# Antibody variants against the ifkC RWD domain

The target is the RWD domain of the probable serine/threonine-protein kinase ifkC from Dictyostelium discoideum.

Target sequence: MELEALQAIFNDEFITMDPIIINRNMDTIIEGIKPIRESARFRITIKPYVGDDEKCFVSIYLVVGFPEKYPVVLPSIQVLVNKGLPQKKAIELEEKLIRESQGKIGNIMIFDLCEIAKDFLNEN

Starting antibody Fv, numbered sequentially along each chain: VH: QITLKESGPTLVKPTQTLTLTCTFSGFSPPDLRVAVSWIRQPPGKALEWLASINNIDVKYYNPSLKSRLTVTKDTSKNQVVLTMTNMDPVDTATYYCARTKPYVFAYWGQGTLVTVSS VL: DIQMTQSPSSLSTSVGDRVTITCRASQDLEDLVAWYQQKPGKAPKLLIYDGKKLASGVASRFSGSGSGTDFTFTISSLQPEDVATYFCQQTYMQNQTFGQGTKLEIK

Structure prediction before any mutation:
């Protein structure tokens, strides 16, 4: 199962989170908030390939939410800065990962997205 | 409609711990870059960012003050709490909470003046 | 930390005049600067973000320009209600920092 594999690969850098559940009701309709029902949510700390925590000046969090029909439906993908990366670069990475995910519909994809993020941090 | 309001003591003695609460409404929580931030302004001086906490409990602190600051969130009450230890008269300022996205402060509370004196 | 150096520290001018305030960053910010207005006893109000984008409900006489390290805030025709202190802010890095402010008064 993909989650078990990710936990094994990333170990203490893989953090489970509470799934987002936003029900449709009058308040969410008025605020323009779309309903969300996730089956899983987690965070992975991403560092450059030659990452040594003592020598690493850049890292991000990759935050992933699985809808109930993942991987048939695209995951929620967000990038947060942990340290050292300008906000604009984090947005660029997030947009890149979202584009890459579209080509992977129907397949488990998170490890591939992590590898793309690591390459991005090495180049930037 | 997004609103924020600061509450807490207005007078604190040197060495005491300040605790401020920001109560907010109208947030749309799924965007991780949306955060509640604390900013202070000493009388007649520049704004200084203190801390931020986002809707998944990731916390950021001003490095120069990090040892004195703790920010926490209670989503059930729509509250963010700032704690600042070892208060000194130089910490006298108006303390604001604000909504950040991304790093821009579009919505501010009215602010609360905290005076630190003996 | 990114240092934001704002000038002038104060400015006194007449209604109808063009007002220009500058902000210099200690590093390249691309276009990621915000500008705020603060009236006495009030919270700051966002006017400009991303260097030139006008916040919702802000009058068109306010504008921003610049990129890299040098940024300019302009009021095309000063109005009486524009008496305030104005601050720049870098929005490029997580450790947000502000300029020292420019106090704007009417002669």
């Amino acid at each position: 199962m993909e989650l078990e594999a990710l936990q094994a690969i990333f170990n203490d850098e893989f953090i489970t989170m509470d799934p987002i559940i936003i029900n449709r009701n009058m308040d969410t309709i008025i605020e323009g908030i779309k309903p969300i029902r996730e089956s899983a949510r987690f965070r992975i700390t991403i560092k450059p390939y030659v990452g040594d925590d003592e020598k690493c000046f850049v890292s991000i969090y990759l935050v992933v939410g699985f809808p109930e029909k993942y991987p048939v439906v695209l995951p929620s993908i967000q990038v947060l800065v942990n340290k050292g990366l300008p906000q604009k670069k984090a947005i660029e990475l997030e947009e890149k990962l979202i584009r890459e995910s579209q080509g992977k519909i129907g397949n488990i994809m998170i490890f591939d997205l992590c590898e793309i993020a690591k390459d991005f941090l090495n180049e930037n | 409609q997004i609103t924020l309001k600061e509450s807490g003591p207005t007078l604190v003695k040197p060495t005491q711990t300040l605790t401020l609460t920001c109560t907010f409404s109208g947030f749309s929580p799924p965007d991780l870059r949306v955060a509640v931030s604390w900013i202070r302004q000493p009388p007649g001086k520049a704004l200084e960012w203190l801390a931020s906490i986002n809707n998944i409990d990731v916390k950021y602190y001003n490095p120069s003050l990090k040892s004195r600051l703790t920010v926490t969130k209670d989503t059930s009450k729509n509250q963010v709490v700032l704690t600042m230890t070892n208060m000194d008269p130089v910490d006298t300022a108006t303390y604001y909470c604000a909504r950040t996205k991304p790093y821009v402060f579009a919505y501010w509370g009215q602010g609360t003046l905290v005076t630190v004196s003996s | 930390d990114i240092q934001m150096t704002q000038s002038p520290s104060s400015l006194s001018t007449s209604v109808g005049d063009r007002v220009t305030i500058t902000c210099r960053a200690s590093q390249d910010l691309e276009d990621l600067v915000a500008w705020y207005q603060q009236k006495p006893g009030k919270a700051p109000k966002l006017l400009i973000y991303d260097g030139k984008k006008l916040a919702s409900g802000v009058a068109s006489r306010f504008s921003g320009s610049g990129s890299g390290t040098d940024f300019t805030f302009t009021i095309s025709s000063l109005q009486p209600e524009d008496v305030a202190t104005y601050f720049c802010q870098q929005t490029y890095m997580q450790n947000q920092t502000f300029g020292q402010g420019t106090k704007l008064e009417i002669k």

Every structure and outcome here is a computed prediction, not a laboratory measurement.

## The heavy-chain loops and light-chain CDR-L1

The first variant changes heavy-chain Asp31, a CDR-H1 residue that grazes target Gln78. If the binder carries D31S, it is predicted to bind less strongly than the starting design, which remains the reference. Serine finds no steady partner, and light-chain Leu32 loses its contact with target Lys88. The aspartate may help position the antibody, although its own faint contact explains little.

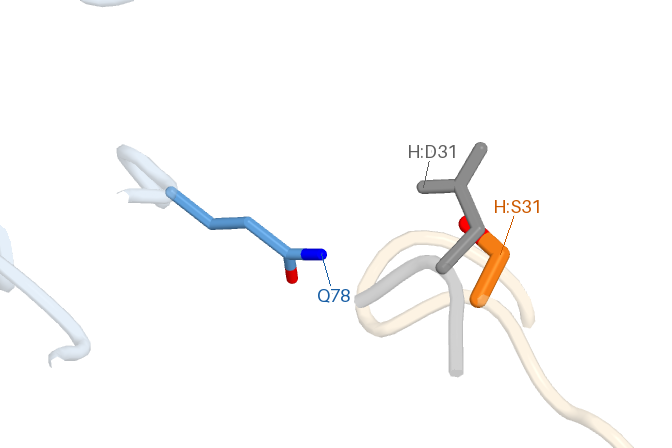
Heavy-chain D31S beside target Gln78, with the old side chain gray, the new one orange and the target blue. Each close-up shows one of several predicted models, with close polar atoms joined by dashes; the text counts only contacts that most of the models share.

Heavy-chain R33Y and Y103I replace an arginine that forms a salt bridge with target Glu94 and a CDR-H3 tyrosine that rests against target Gln87. In the model, this variant looks like a large step backward. No reliable binding arrangement emerges. Losing either the charge pair or the aromatic ring at 103 could be responsible.

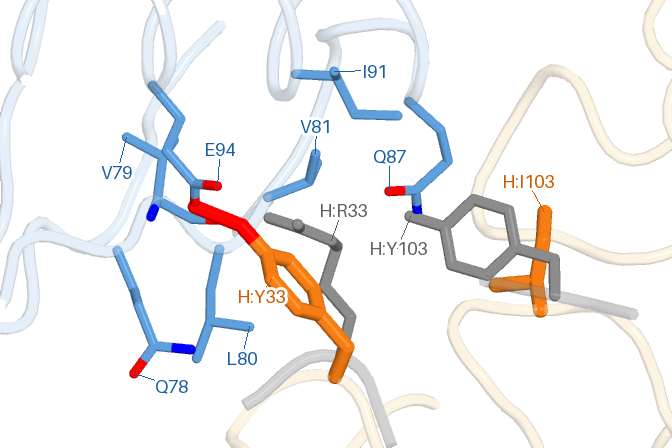
Heavy-chain R33Y and Y103I, with target residues including Gln87, Ile91 and Glu94.

Heavy-chain R33N changes the same arginine, while light-chain L32D replaces a CDR-L1 leucine lying against target Lys88. With both changes, predicted affinity probably decreases. The new aspartate pairs with that lysine, but the asparagine only brushes target Gln78. The antibody shifts, bringing CDR-H1 against target Met26 and Ile29 and drawing heavy-chain Leu32 off target Val63 and Gln78. The new salt bridge apparently does not repay these losses.

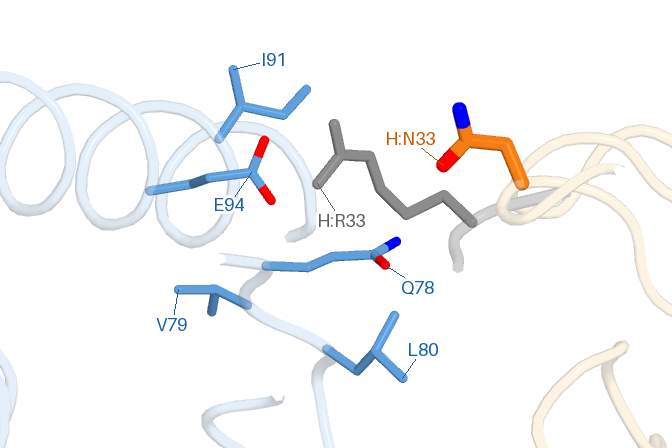
Heavy-chain R33N, with target residues including Gln78 and Glu94.

Heavy-chain P30S and L32A alter two nonpolar CDR-H1 residues: the proline touches target Ile22, and the leucine covers Val63, Gln78 and Leu80 on the target's strands. Once both are made, the modelled grip is far looser than that of the reference. The antibody cannot be placed with confidence. Serine may relax a loop that proline holds in shape, but this pair cannot separate that effect from the shortening of leucine.

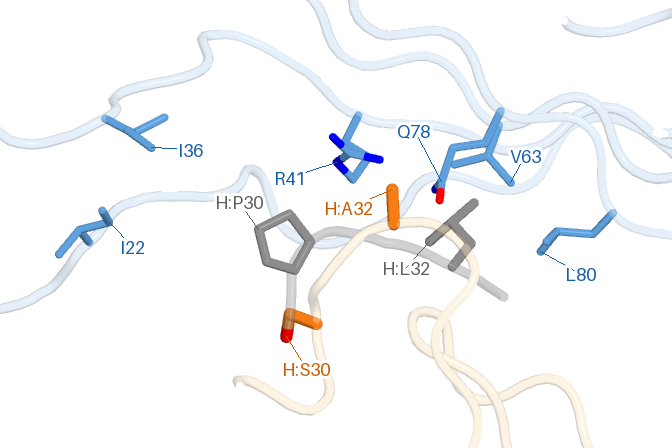
Heavy-chain P30S and L32A, with target residues including Ile22, Val63 and Leu80.

Heavy-chain P29L changes a proline with no steady partner, and light-chain L32M changes the leucine beside target Lys88. If edited this way, the binder is expected to bind about as strongly, so the reference stays. Methionine keeps the lysine contact. The antibody shifts and CDR-H1 reaches target Met26 and Asp27, with the new leucine skimming Arg24 and Asn25 of the target. Contacts with target Met17 and Val63 and a salt bridge to Lys88 disappear, so gains and losses plausibly cancel.

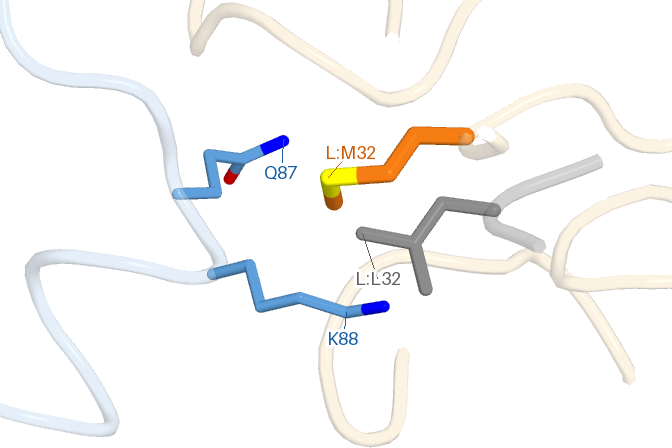
Light-chain L32M beside target Gln87 and Lys88.

## CDR-L3, CDR-H3 and the surrounding loops

Heavy-chain S28F changes a serine with no lasting contact, while light-chain M93V replaces a CDR-L3 methionine lying across the target loop of Gly84, Leu85 and Pro86. By prediction, this variant is a step backward. Neither new residue holds the target, although the heavy chain gains contacts with target Gln78, Gln87 and Ile91. Short, branched valine likely lacks the reach of methionine, though its effect is not isolated.

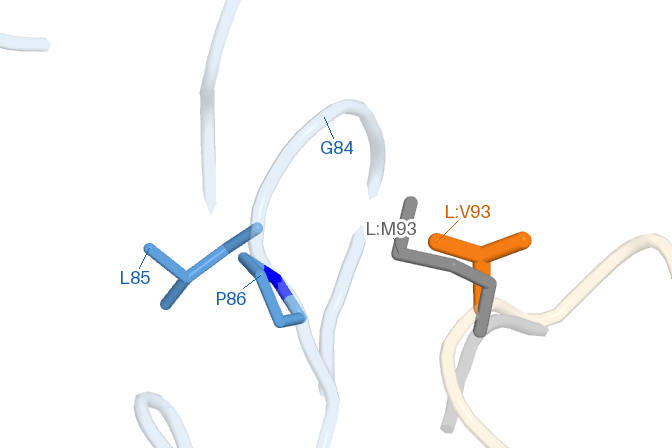
Light-chain M93V beside target Gly84, Leu85 and Pro86.

Heavy-chain A35L and light-chain L29I alter CDR-H1 and CDR-L1 residues that have no steady contact with the target. With these changes, computed affinity increases slightly, and the variant becomes the reference. Neither replacement engages the target, so direct contacts do not explain the gain. Altered packing beneath the loops is one possibility.

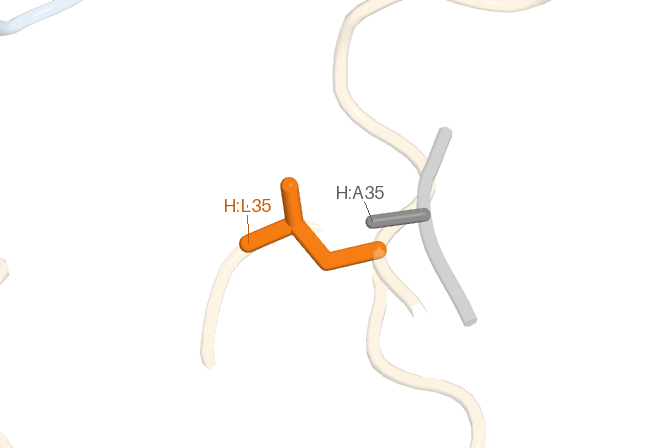
Heavy-chain A35L, with no target residue close enough to draw.

Heavy-chain Y103W enlarges the ring against target Gln87. Light-chain Y92F removes the hydroxyl from a residue that touches target Pro86 and shares a backbone hydrogen bond with Gln87. Once both are made, the binder is predicted to hold more loosely than the reference. Phenylalanine keeps the proline contact but loses the bond, tryptophan only grazes target Val81 and Gln87, and light-chain Asp31 loses its salt bridge to target Lys88. Because a backbone bond needs no hydroxyl, its loss suggests that the loops sit differently.

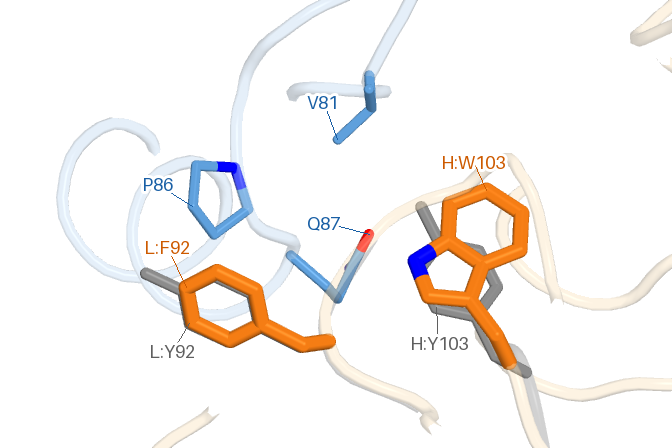
Light-chain Y92F and heavy-chain Y103W beside target Val81, Pro86 and Gln87.

Heavy-chain L32T and R33F replace the leucine over the target's strands and the arginine, which in this reference bonds to both target Glu94 and the backbone of target Val79. If it carries both, the binder is expected to bind far less strongly. The model gives no dependable placement. Phenylalanine can supply neither of arginine's polar interactions, a likely cause, although threonine may contribute.

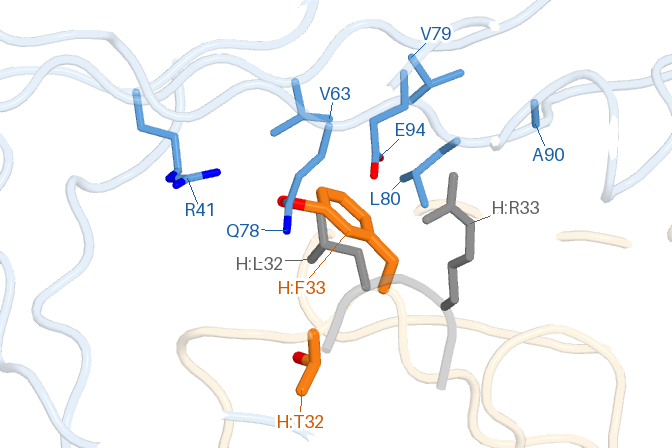
Heavy-chain L32T and R33F, with target residues including Val63, Val79 and Glu94.

Heavy-chain Y103N changes only the tyrosine resting on target Gln87. This variant looks like a major setback in predicted binding. Asparagine still meets the glutamine, but heavy-chain Pro102 and light-chain Leu32 leave it, and light-chain Asp31 loses its salt bridge. New heavy-chain contacts with target Ile22, Thr28 and Glu31 do not compensate. Tyrosine's particular size and shape may keep its neighbors in place.

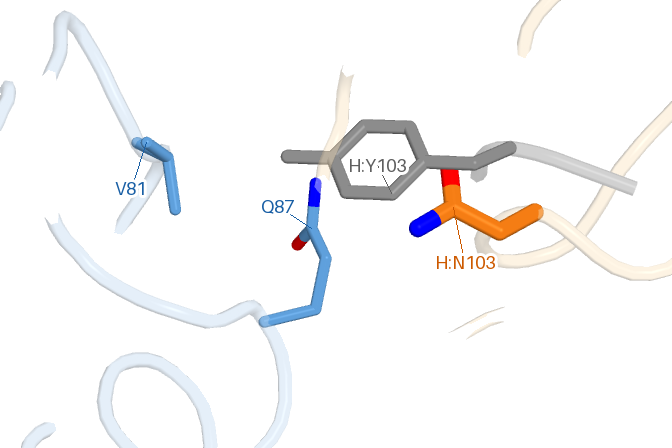
Heavy-chain Y103N beside target Val81 and Gln87.

Heavy-chain R33L and light-chain E30W replace salt-bridge partners of target Glu94 and Lys88, respectively. With this pair, modelled affinity falls steeply. No trustworthy arrangement remains from which to read contacts. Hydrophobic side chains presumably make poor partners for these two charged helix residues, though the share of each change is unknown.

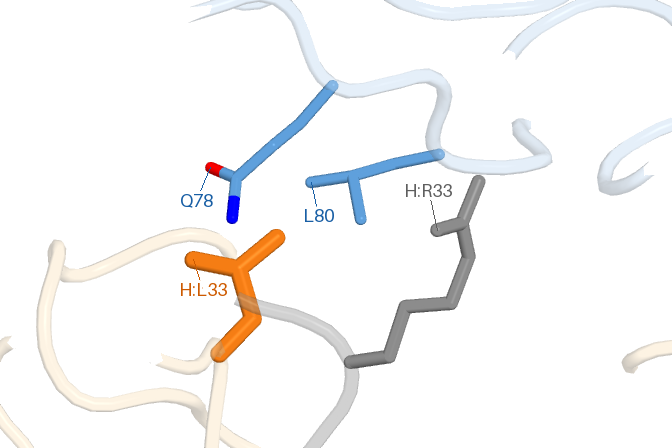
Heavy-chain R33L near target Gln78 and Leu80, with the old binder laid onto the new pose.

## CDR-H2 and the residues around target Gln87

Heavy-chain N55S changes a CDR-H2 asparagine that has no steady target contact. Once it is made, the predicted grip is tighter, and this variant becomes the reference. Serine also has no steady partner, so the contacts offer no explanation. The smaller residue may suit the loop that presents heavy-chain Ile56 and Val58.

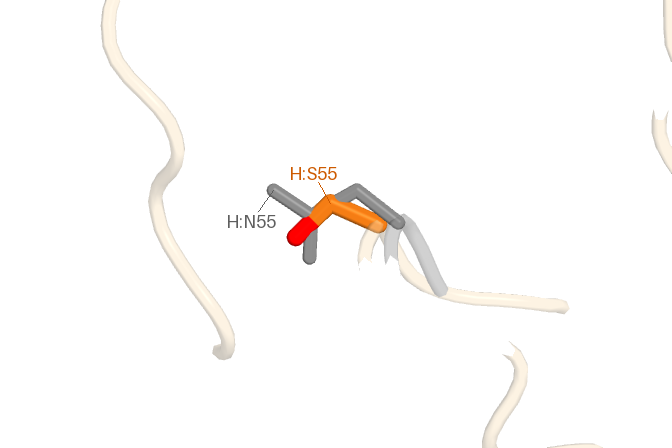
Heavy-chain N55S, with no target residue near enough to show.

Heavy-chain P102N replaces a CDR-H3 proline against target Gln87, and light-chain L32A trims a leucine touching target Gln87 and Lys88. If both are introduced, the binder is predicted to bind more strongly, and the pair is carried forward into the reference. Asparagine hydrogen-bonds to the glutamine, while alanine makes no steady contact and light-chain Thr91 loses a backbone hydrogen bond to that glutamine. The new polar pairing may outweigh these losses, but neither change is tested alone.

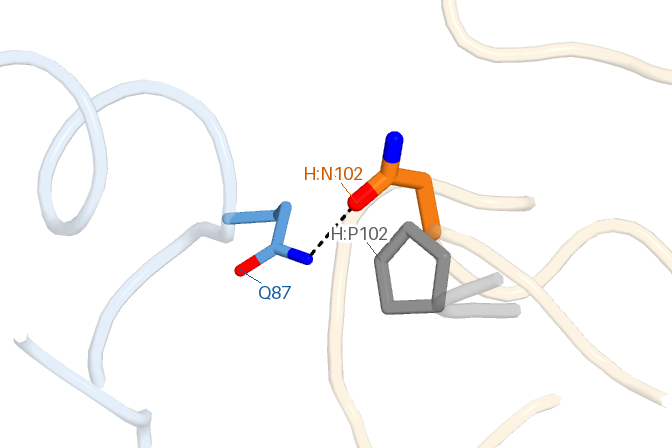
Heavy-chain P102N beside target Gln87.

Heavy-chain S28P changes a serine without a steady partner, and light-chain Y92E replaces the tyrosine that meets target Pro86 and the Gln87 backbone. In the model, this variant loses ground. Glutamate preserves both interactions, and the new proline gains none. However, heavy-chain Ile56 leaves target Val63, and heavy-chain Asn102 rearranges its bonding to target Gln87. An aromatic ring may cover the target's proline better than a carboxylate does, or S28P may constrain CDR-H1.

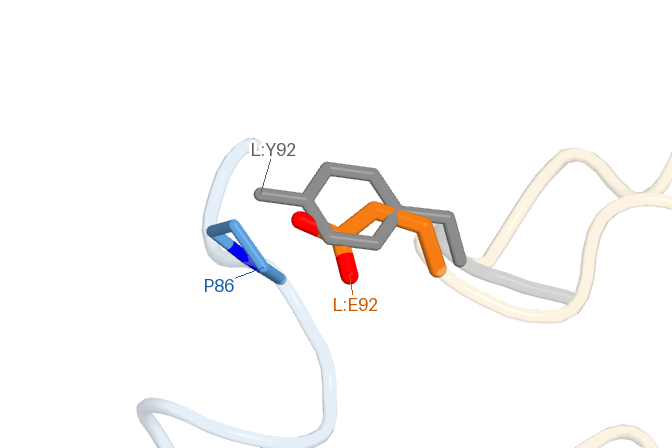
Light-chain Y92E beside target Pro86.

## The heavy chain along the target's strands

Heavy-chain L32A, now on its own, shortens the leucine covering target Val63, Gln78 and Leu80. With this change, predicted affinity stays about level, and the reference is kept. Alanine only skims the latter two residues. Heavy-chain Asp31 and Arg33 gain contacts with target Gln78, perhaps compensating, though the arginine loses its bond to target Val79. This tolerance points to P30S, or the combination, in the earlier paired variant, although the reference has since changed.

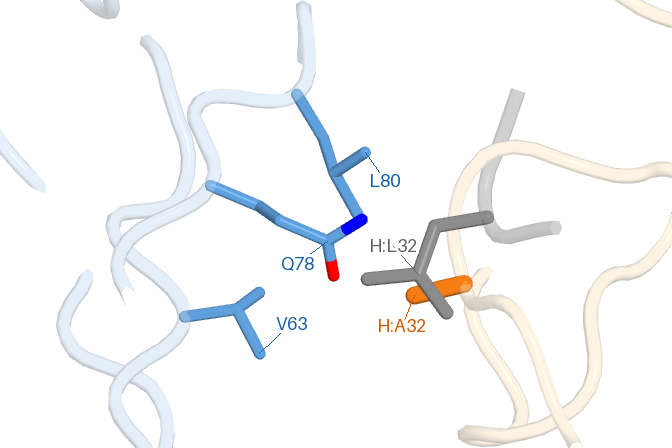
Heavy-chain L32A beside target Val63, Gln78 and Leu80.

Heavy-chain R33H and V58G replace the arginine bonded to target Val79 and Glu94 and a CDR-H2 valine resting on target Tyr61. Once both are made, the binder is expected to grip far more loosely than the reference. Histidine touches and hydrogen-bonds to target Gln78 and Glu94 but forms no salt bridge, and glycine loses the tyrosine contact. Histidine's shorter, mostly neutral side chain and the missing valine packing could each contribute.

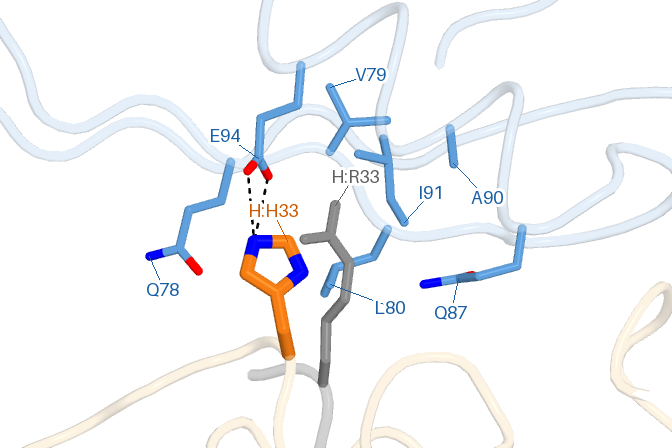
Heavy-chain R33H, with target residues including Gln78, Val79 and Glu94.

## The interface as a whole

The best design carries heavy-chain A35L, N55S and P102N with light-chain L29I and L32A. Its predicted binding is far better than that of the start, with moderate confidence in the modelled interface.

Final sequence: VH: QITLKESGPTLVKPTQTLTLTCTFSGFSPPDLRVLVSWIRQPPGKALEWLASINSIDVKYYNPSLKSRLTVTKDTSKNQVVLTMTNMDPVDTATYYCARTKNYVFAYWGQGTLVTVSS VL: DIQMTQSPSSLSTSVGDRVTITCRASQDIEDAVAWYQQKPGKAPKLLIYDGKKLASGVASRFSGSGSGTDFTFTISSLQPEDVATYFCQQTYMQNQTFGQGTKLEIK

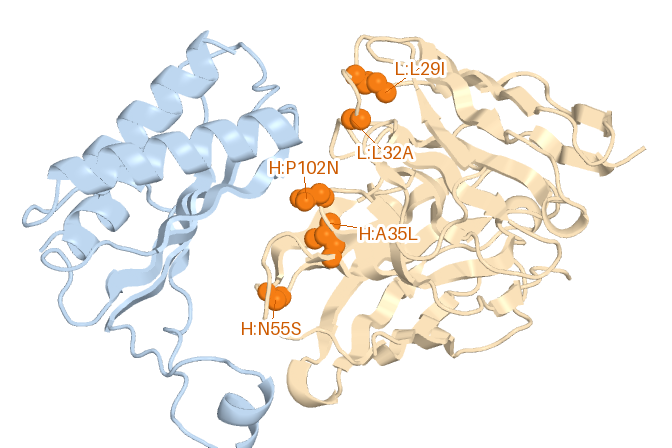
The final complex, with the target pale blue, the binder pale orange and side chains that differ from the start as orange spheres.

The predictions favor complementary charges against the target's helical residues: heavy-chain Arg33 for Glu94, and light-chain Glu30 and Asp31 for Lys88. At target Gln87, they favor heavy-chain Tyr103 for packing and possibly a hydrogen-bonding asparagine at heavy-chain 102. The adjoining target loop, Gly84 to Pro86, appears suited to aromatic light-chain Tyr92 and long, flexible light-chain Met93.

Across the target's strands, nonpolar heavy-chain Leu32, Ile56 and Val58 provide cover, although position 32 tolerates alanine, and heavy-chain Tyr60 bonds to the backbone of target Val81. Positions without steady contacts also matter, with serine favored at heavy-chain 55.

The clearest changes to avoid are heavy-chain Y103N and D31S, each predicted to weaken binding on its own. The predictions also discourage replacing heavy-chain Arg33: every such variant fares far worse or probably worse, though each includes a second change. Paired variants likewise suggest caution at heavy-chain Pro30 and Val58 and at light-chain Glu30, Tyr92 and Met93.